The target is a GST C-terminal domain-containing protein from asterids, possibly just one domain of it.

Target sequence: MIINTSGKEVAKKELIEVLKVIEGQLGEKAYLVGESFGFADIALIPFSVWFYTLNKIGNMNIEKECPKLAAWVNRCMEREAVSKTLPDPHKFYDYLLEMQNKKGQ

Starting minibinder sequence: NEEEEEEEEGGEVSDKTIAKYLPKYPKYQMKFKDEKAQKELMDVVSKLLKRDGASDLSDQASKLWKLILIIVN

Predicted structure:
């Protein structure tokens, strides 16, 4: 009986549902609590660094599922203070692959 | 030696505030297999969400991080 991979498939679906809840909170606003970049945006924008990795490893398309959230990520990254500090998502993915290149983890 | 953030009424957070909190995230995210780092990350997230009155997003943020860990491990 092989059911171990079903946990990751459930997790991928649940991850999209969580992102849709956050996208619903964003609504039509520019940022999470209004028209100004605030503490809530600082809290959540770093998770976007994982989006490219999740799409690649999980065979997902987060930007298609959550287009308003994707736009919010782009708006946050237009701020130099944000984009200079957070890792580039493609380089972050390359780093994670290097860690997994070791056999057995 | 506490520093109070400058808060602007109805305005956005300053670059100083961004520079204070945001750099902590890469350190914790790169240690994603370390349970202590996972907890420290969520503590920072919850504190920041509370500052904006967005504490109801704390559960979603915790679920998001947990699900990321399941998918990438």
């Amino acid at each position: 009986m092989i059911i171990n991979t079903s946990g990751k498939e459930v997790a991928k679906k649940e991850l999209i549902e969580v992102l849709k809840v956050i996208e619903g909170q964003l609504g039509e606003k520019a940022y999470l609590v209004g028209e100004s970049f605030g503490f809530a945006d600082i809290a959540l924008i770093p998770f976007s660094v994982w989006f490219y990795t999740l799409n690649k490893i999980g065979n997902m398309n987060i930007e298609k599922e959550c287009p308003k959230l994707a736009a919010w990520v782009n708006r946050c990254m237009e701020r130099e203070a944000v984009s200079k500090t957070l890792p580039d998502p493609h380089k972050f993915y390359d780093y994670l692959l290097e860690m997994q290149n070791k056999k057995g983890q | 030696n506490e520093e109070e953030e400058e808060e602007e009424e109805g305005g956005e957070v300053s670059d100083k505030t961004i520079a204070k909190y945001l750099p902590k995230y890469p350190k914790y995210q790169m240690k994603f297999k370390d349970e202590k780092a996972q907890k420290e990350l969520m503590d920072v997230v919850s504190k920041l969400l509370k500052r904006d009155g967005a504490s109801d997003l704390s559960d979603q943020a915790s679920k998001l991080w947990k699900l990321i860990l399941i998918i990438v491990n």

Every structure here is a prediction, and each effect on binding is judged by computation from the modelled interface, not measured.

## Design 1

L22F+M42S+L64K makes predicted binding much weaker than for the starting binder, which remains the reference, the best design so far. In binder helix 3, L64 lies against the target's L15, L19 and F47; lysine loses L19 and brings a charge into this nonpolar patch, a likely cost. Binder S42 gives up methionine's contact with target F47. F22 adds target I42 and I45 to its neighbours, though the ring may crowd the site.

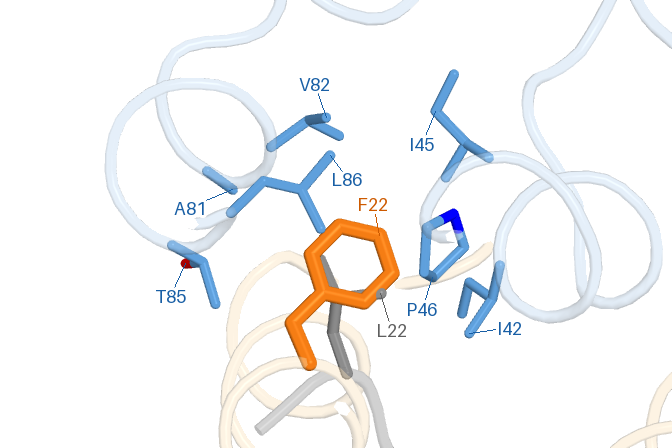
L22F near target I42, P46, V82 and L86, with the old side chain gray, the new one orange and target residues blue. These views use one predicted model apiece and draw its polar contacts as dashes; the text follows the consensus of the predictions, so the two can differ.

## Design 2

With E12Q+K33Q+L67Y, predicted binding is about the same, and the reference stays. Binder Q12 loses the loop's salt bridge to target R79, while Q33 gains a hydrogen bond to target K103. In helix 3, tyrosine keeps the contacts of L67 with target A11, E14 and L15 and adds V18, so there seems to be room for a ring.

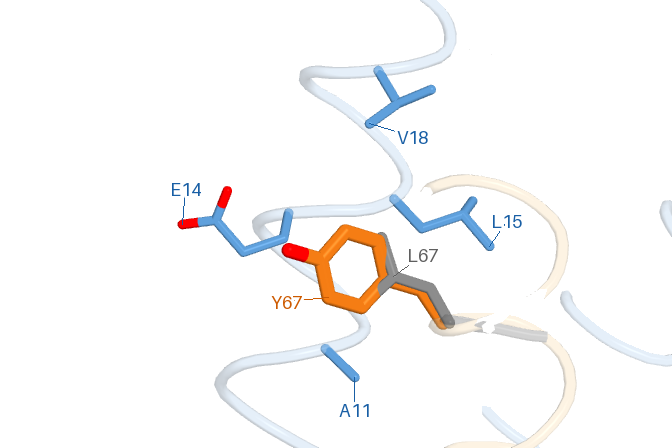
L67Y beside target A11, E14, L15 and V18.

## Design 3

E12S+M30V also leaves predicted binding essentially unchanged and is not kept. Binder S12 trades the salt bridge for hydrogen bonds to target R79 and the F37 backbone, and the backbone of binder V13 bonds to R79 too. These may stand in for the charge pair. Binder V30 rests on target Y95, which methionine only grazes.

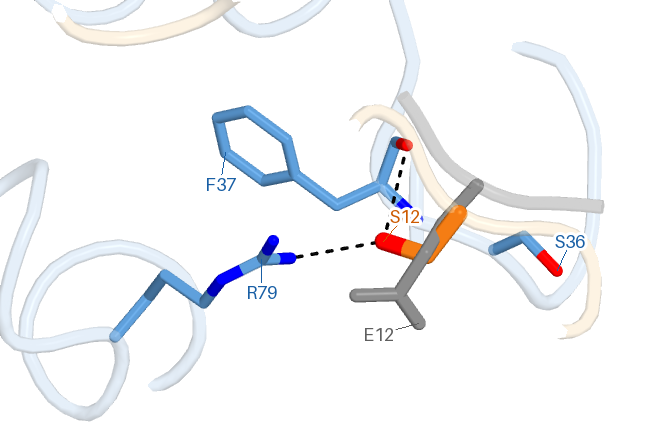
E12S with target S36, F37 and R79.

## Design 4

L49K+R51T+D52E is predicted to impair binding and is dropped. All three sit in binder helix 2. Lysine abandons the nonpolar contacts of L49 with target A40, A43 and L44, and threonine hardly reaches target F39, which R51 lies against. Glutamate loses the hydrogen bonds of D52 to the target backbone at F39 and A40. Any of these losses could contribute.

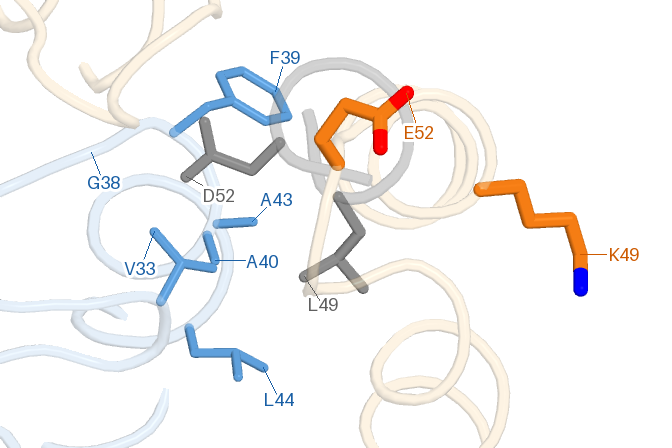
D52E and L49K near target V33, F39, A40, A43 and L44.

## Design 5

Predicted binding is weaker with T17F+D52F, so the reference holds. Binder F17 keeps target F39 and adds I42. Binder F52 also meets F39, but loses aspartate's backbone hydrogen bonds and its contacts with target V33, G38 and A40. A bulky ring may fit poorly so close to the target backbone.

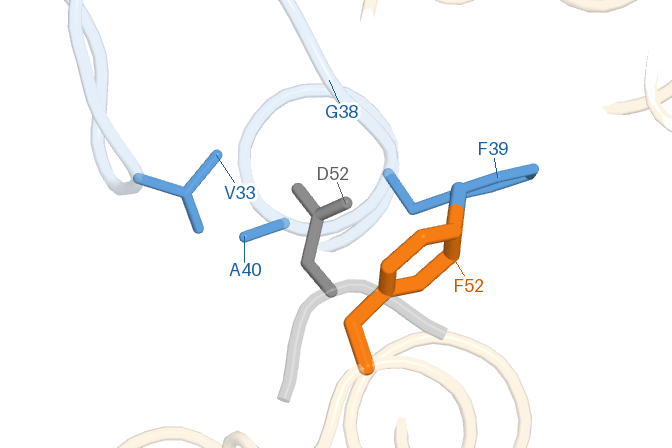
D52F beside target V33, G38, F39 and A40.

## Design 6

D52G+K63R is predicted to improve binding and becomes the reference. Binder R63 keeps lysine's contact with target V18 and adds a salt bridge to E14. Glycine gives up the hydrogen bonds of binder D52, but also removes a negative charge near target D41. Relief of that repulsion, the new salt bridge, or both could explain the gain. Charge removal is not the whole story, since the design with uncharged F52 fares worse.

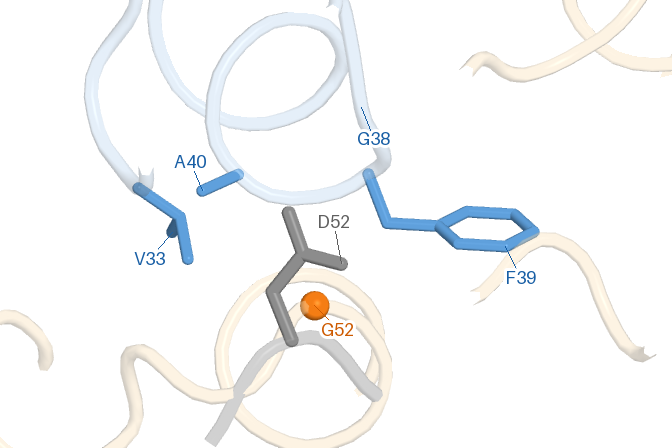
D52G with target V33, G38, F39 and A40.

## Design 7

D15N+I18V+L57I gives weaker predicted binding and is set aside. In binder helix 1, I18 sits among target F37, I42, A81 and V82. The shorter valine no longer reaches V82, perhaps leaving this nonpolar site underfilled. Binder N15 and I57 keep their predecessors' contacts with target A81 and Q25, respectively.

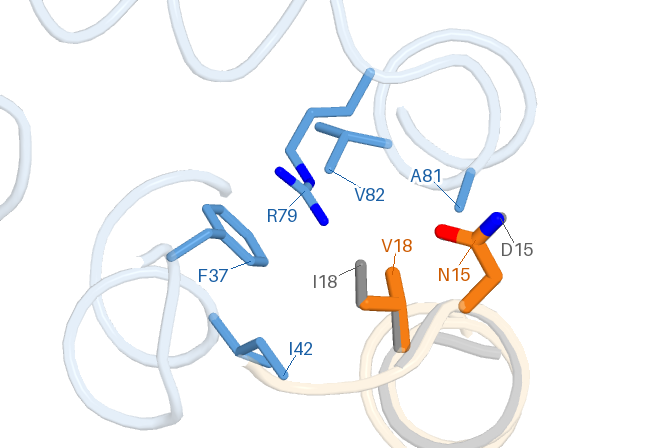
I18V and D15N near target F37, I42, R79, A81 and V82.

## Design 8

E12S+L48N+L67A makes no appreciable difference to predicted binding, and the reference stands. Binder S12 loses the salt bridge to target R79, which instead meets binder I18 and the V13 backbone. Binder N48 keeps target F39 but not A43, and A67 keeps target A11 and L15 but not E14. With both tyrosine and alanine tolerated, position 67 appears undemanding about size.

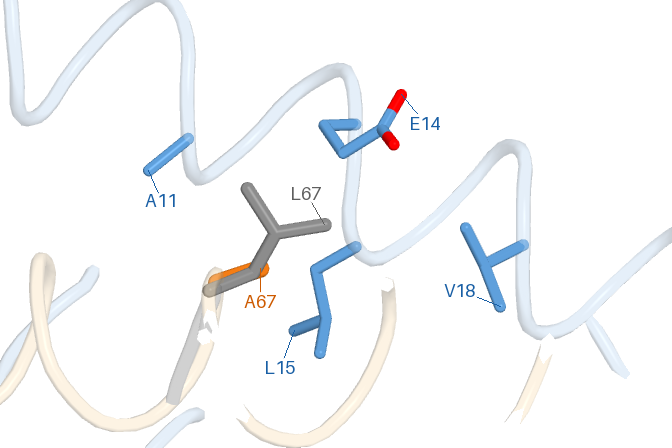
L67A beside target A11, E14, L15 and V18.

## Design 9

For I18E+Q60K+I71K, predicted binding is far weaker, and nothing is carried forward. Binder E18 forms a salt bridge with target R79 but loses I42 and V82. Near the end of helix 3, K71 bonds to the target K8 backbone but loses A11 and L15. The new polar contacts probably cannot repay putting charges into nonpolar sites. Binder K60 keeps target V21 and adds V18.

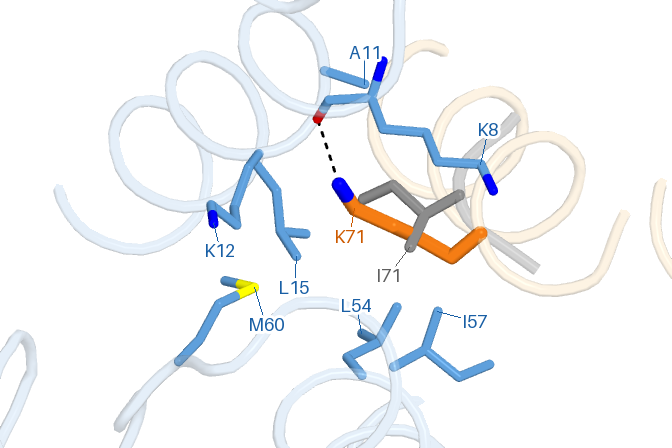
I71K among target K8, A11, K12, L15 and L54.

## Design 10

E12G+Y25S+I71L yields stronger predicted binding and is the new reference. Binder L71 keeps isoleucine's contacts with target A11, K12, L15 and L54 and adds K8, suggesting a better fit. Binder S25 still touches target P46 but loses tyrosine's hydrogen bond to the A43 backbone, while binder Y21 gains target I42. G12 drops the salt bridge to target R79, which bonds to the binder's V13 backbone instead. The credit cannot be assigned to one substitution.

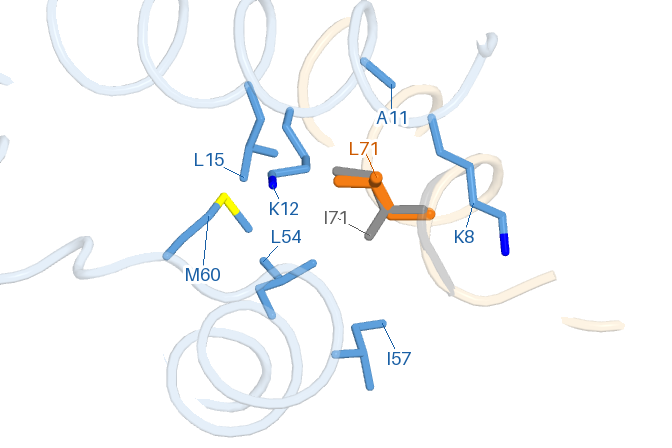
I71L among target K8, A11, K12, L15 and L54.

## Design 11

E7V+V13P+L71I is predicted to impair binding and is not adopted. Proline has no amide hydrogen, and binder P13 loses valine's backbone hydrogen bonds with target F37 and R79, although it gains contact with I42. Binder V7 leaves target F39, and restoring isoleucine at 71 loses target K8. The result fits a preference for leucine there, but the loop changes could equally account for it.

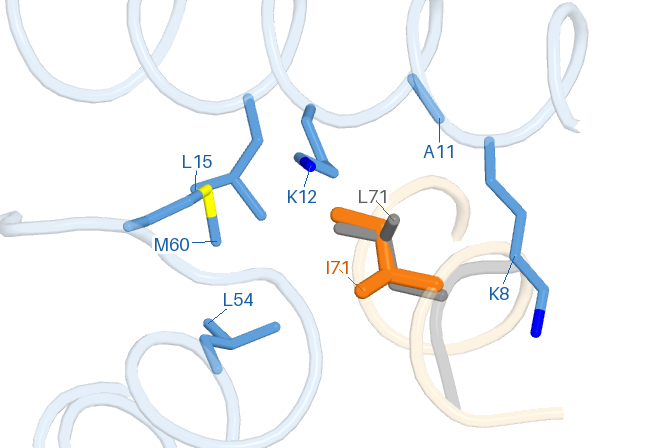
L71I with target K8, A11, K12, L15 and L54.

## Design 12

Predicted binding is much weaker with L22F+D56N+L71D, which is discarded. Binder D71 loses all of leucine's contacts and only brushes target I57; a short, charged side chain is a poor match for target L15 and L54. Binder F22 again adds target I45, but nearby S25, P26 and Q29 lose contacts with target P46 or P87, possibly because the ring displaces helix 1. Binder N56 gains a hydrogen bond to target Q25.

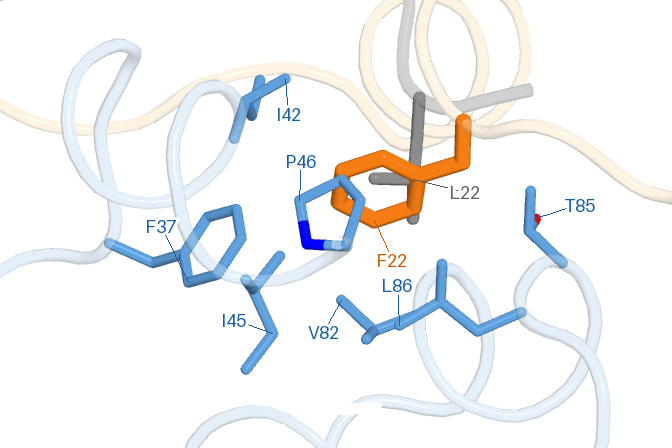
L22F near target I42, I45, P46, V82, T85 and L86.

## Design 13

I18L+L49V+L64G is predicted to impair binding severely, leaving the reference in place. Binder G64 has no side chain to cover target L15, L19 and F47, and may also loosen helix 3. Binder V49 falls short of target A40 and only skims A43 and L44. This lost nonpolar surface seems a likelier cause than binder L18, which merely exchanges target R79 for I42.

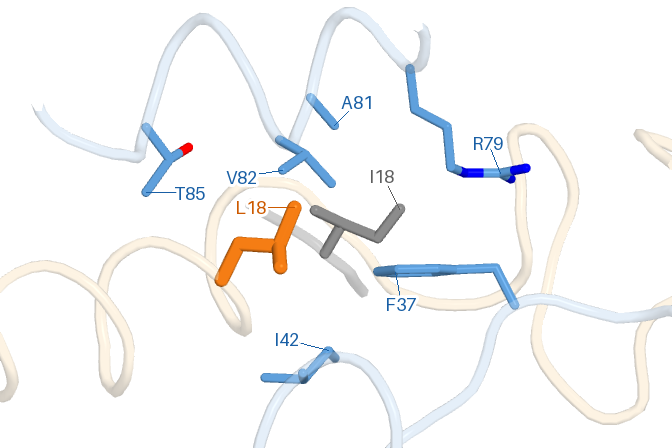
I18L among target F37, I42, R79, A81 and V82.

## Design 14

Q29N+L64E+I68F makes predicted binding far weaker and is rejected. The variant cannot be placed reliably on the target, so its contacts are unknown. In the reference, binder Q29 hydrogen-bonds to target W50, I68 leans on the same ring, and L64 covers target L15, L19 and F47. A charge at 64 is a plausible culprit, as in design 1, though the other substitutions may also disturb the fit around W50.

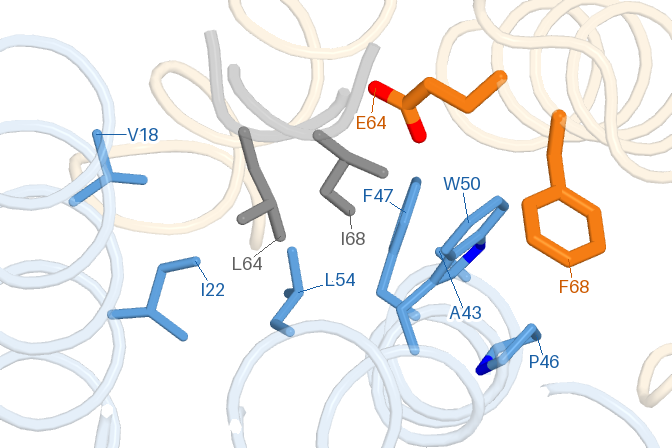
L64E and I68F, overlaid on the reference's pose, near target V18, I22, F47, W50 and L54.

## Design 15

With S14D+Q60R, predicted binding is weaker, and the reference is retained. Binder D14 loses serine's faint contact with target R79, and R60 lies against target V21 just as glutamine does. Binder helix 1 loses contacts with target P46 and P87, but the local changes do not explain why.

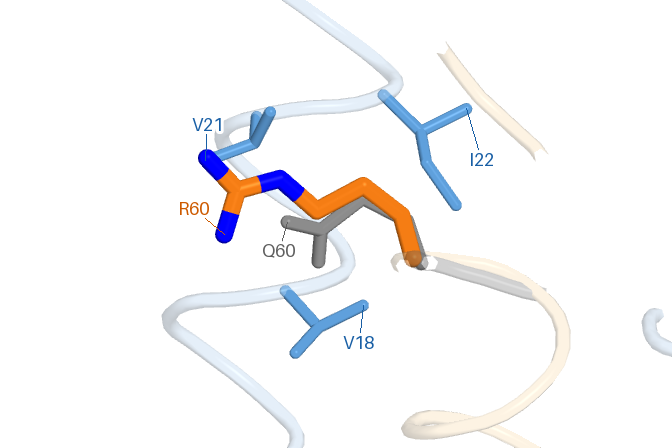
Q60R beside target V18, V21 and I22.

## Design 16

E4Q+V45A has little effect on predicted binding and is not carried forward. Binder position 4 makes no lasting contact with the target in either form. In helix 2, alanine gives up the contact of V45 with target F47, which seems dispensable, perhaps because binder L64 and W65 also cover that ring.

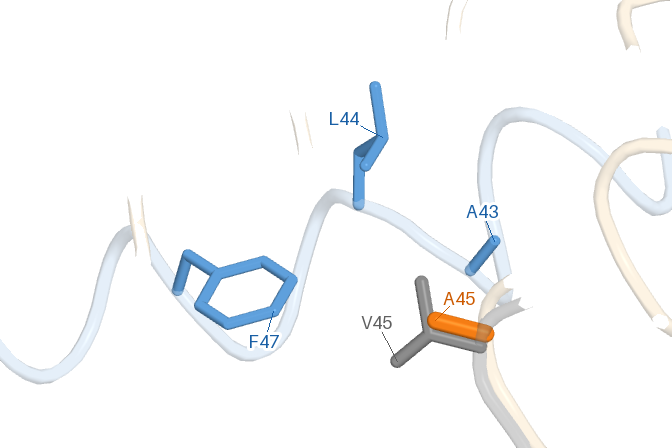
V45A near target A43, L44 and F47.

## Design 17

K33L+L64M+N73G leads to weaker predicted binding, so the reference is unchanged. Binder M64 stays nonpolar and keeps target F47, but exchanges L15 and L19 for I22, suggesting that it fills the site less well than leucine. Binder G73 loses a backbone hydrogen bond to target K8. Binder L33 gains target W50, while helix 1 rearranges its contacts around target P46.

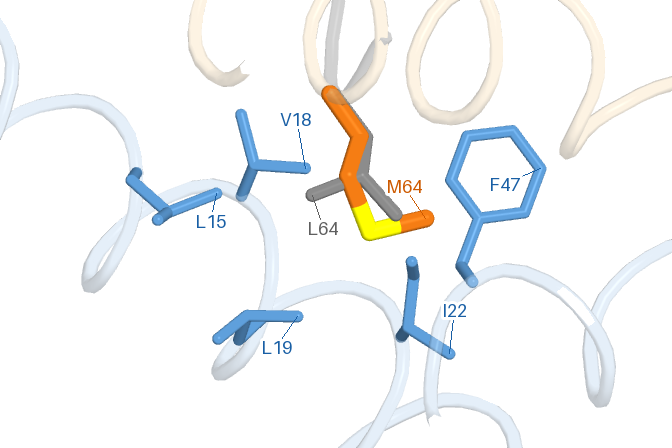
L64M among target L15, V18, L19, I22 and F47.

## Design 18

K33Y+I68K+N73T is predicted to impair binding and is also left behind. Binder K68 adds target F47 and L54 to isoleucine's contact with W50, but a charge among these nonpolar residues is probably costly. Binder T73 loses the backbone bond to target K8. Binder Y33 reaches target W50 and L96, and helix 1 contacts shift much as in design 17.

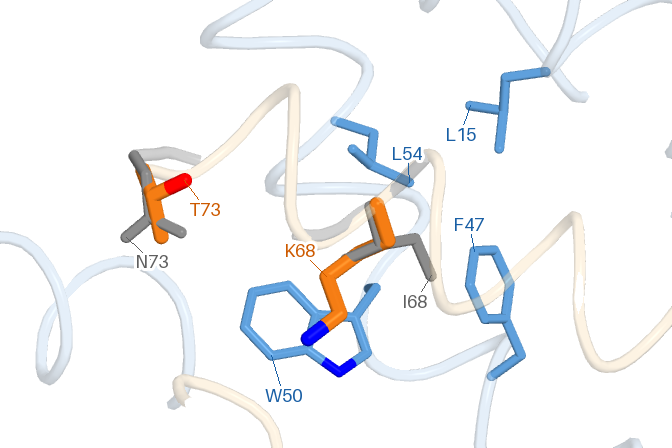
I68K and N73T, with target L15, F47, W50 and L54.

## Design 19

Predicted binding is much weaker for D15Q+L49N, which is not kept. Binder Q15 loses the salt bridge that D15 makes with target R79 in this reference, and binder V13 and I18 lose R79 as well. Polar N49 makes none of leucine's contacts with target A40, A43 and L44. Both losses plausibly matter, and every design that replaces L49 fares worse.

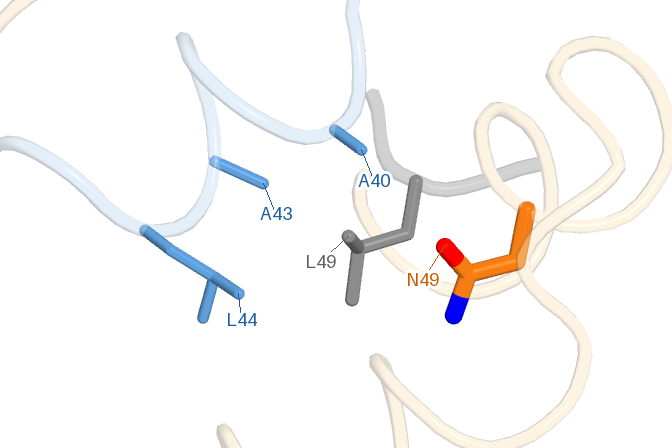
L49N beside target A40, A43 and L44.

## The resulting binder

Design 10 is the best overall, carrying E12G+Y25S+D52G+K63R+I71L, with a confidently modelled interface and stronger predicted binding than the start.

Final sequence: NEEEEEEEEGGGVSDKTIAKYLPKSPKYQMKFKDEKAQKELMDVVSKLLKRGGASDLSDQASRLWKLILILVN

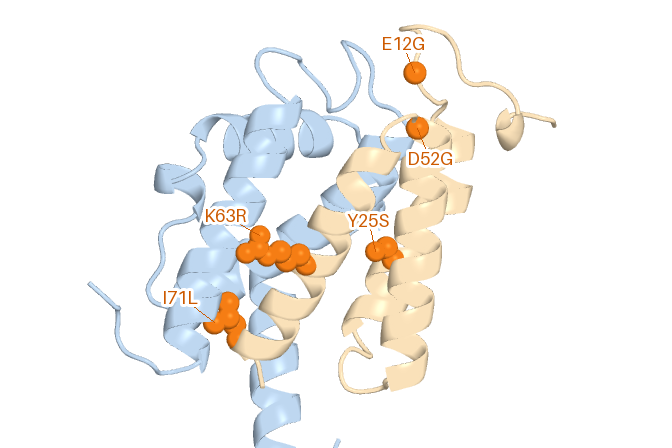
The final complex, with the target pale blue, the binder pale orange and side chains that differ from the start as orange spheres.

## What the target wants

Substitutions always come in groups here, so preferences at single positions are inferences. The predictions favor aliphatic side chains on all three binder helices: I18 against target F37, A81 and V82; L22 against P46, V82 and L86; L49 against A40, A43 and L44; L64 against L15, L19 and F47; I68 against W50; and L71 against A11, L15 and L54.

Around these, they favor a binder V13 backbone free to bond with target F37, aspartate at 15 near target R79, arginine at 63 near target E14, and glycine at 52 close to the target backbone. Binder positions 12, 45, 48 and 67 appear tolerant, and 25 does not need a large side chain.

The predictions argue against charged or polar residues at the aliphatic positions, shortening 18, 49 or 64, phenylalanine at 22 or 52, and proline at 13. Extra contacts alone do not make a better design: the favored side chains match both the size and the polarity of their sites.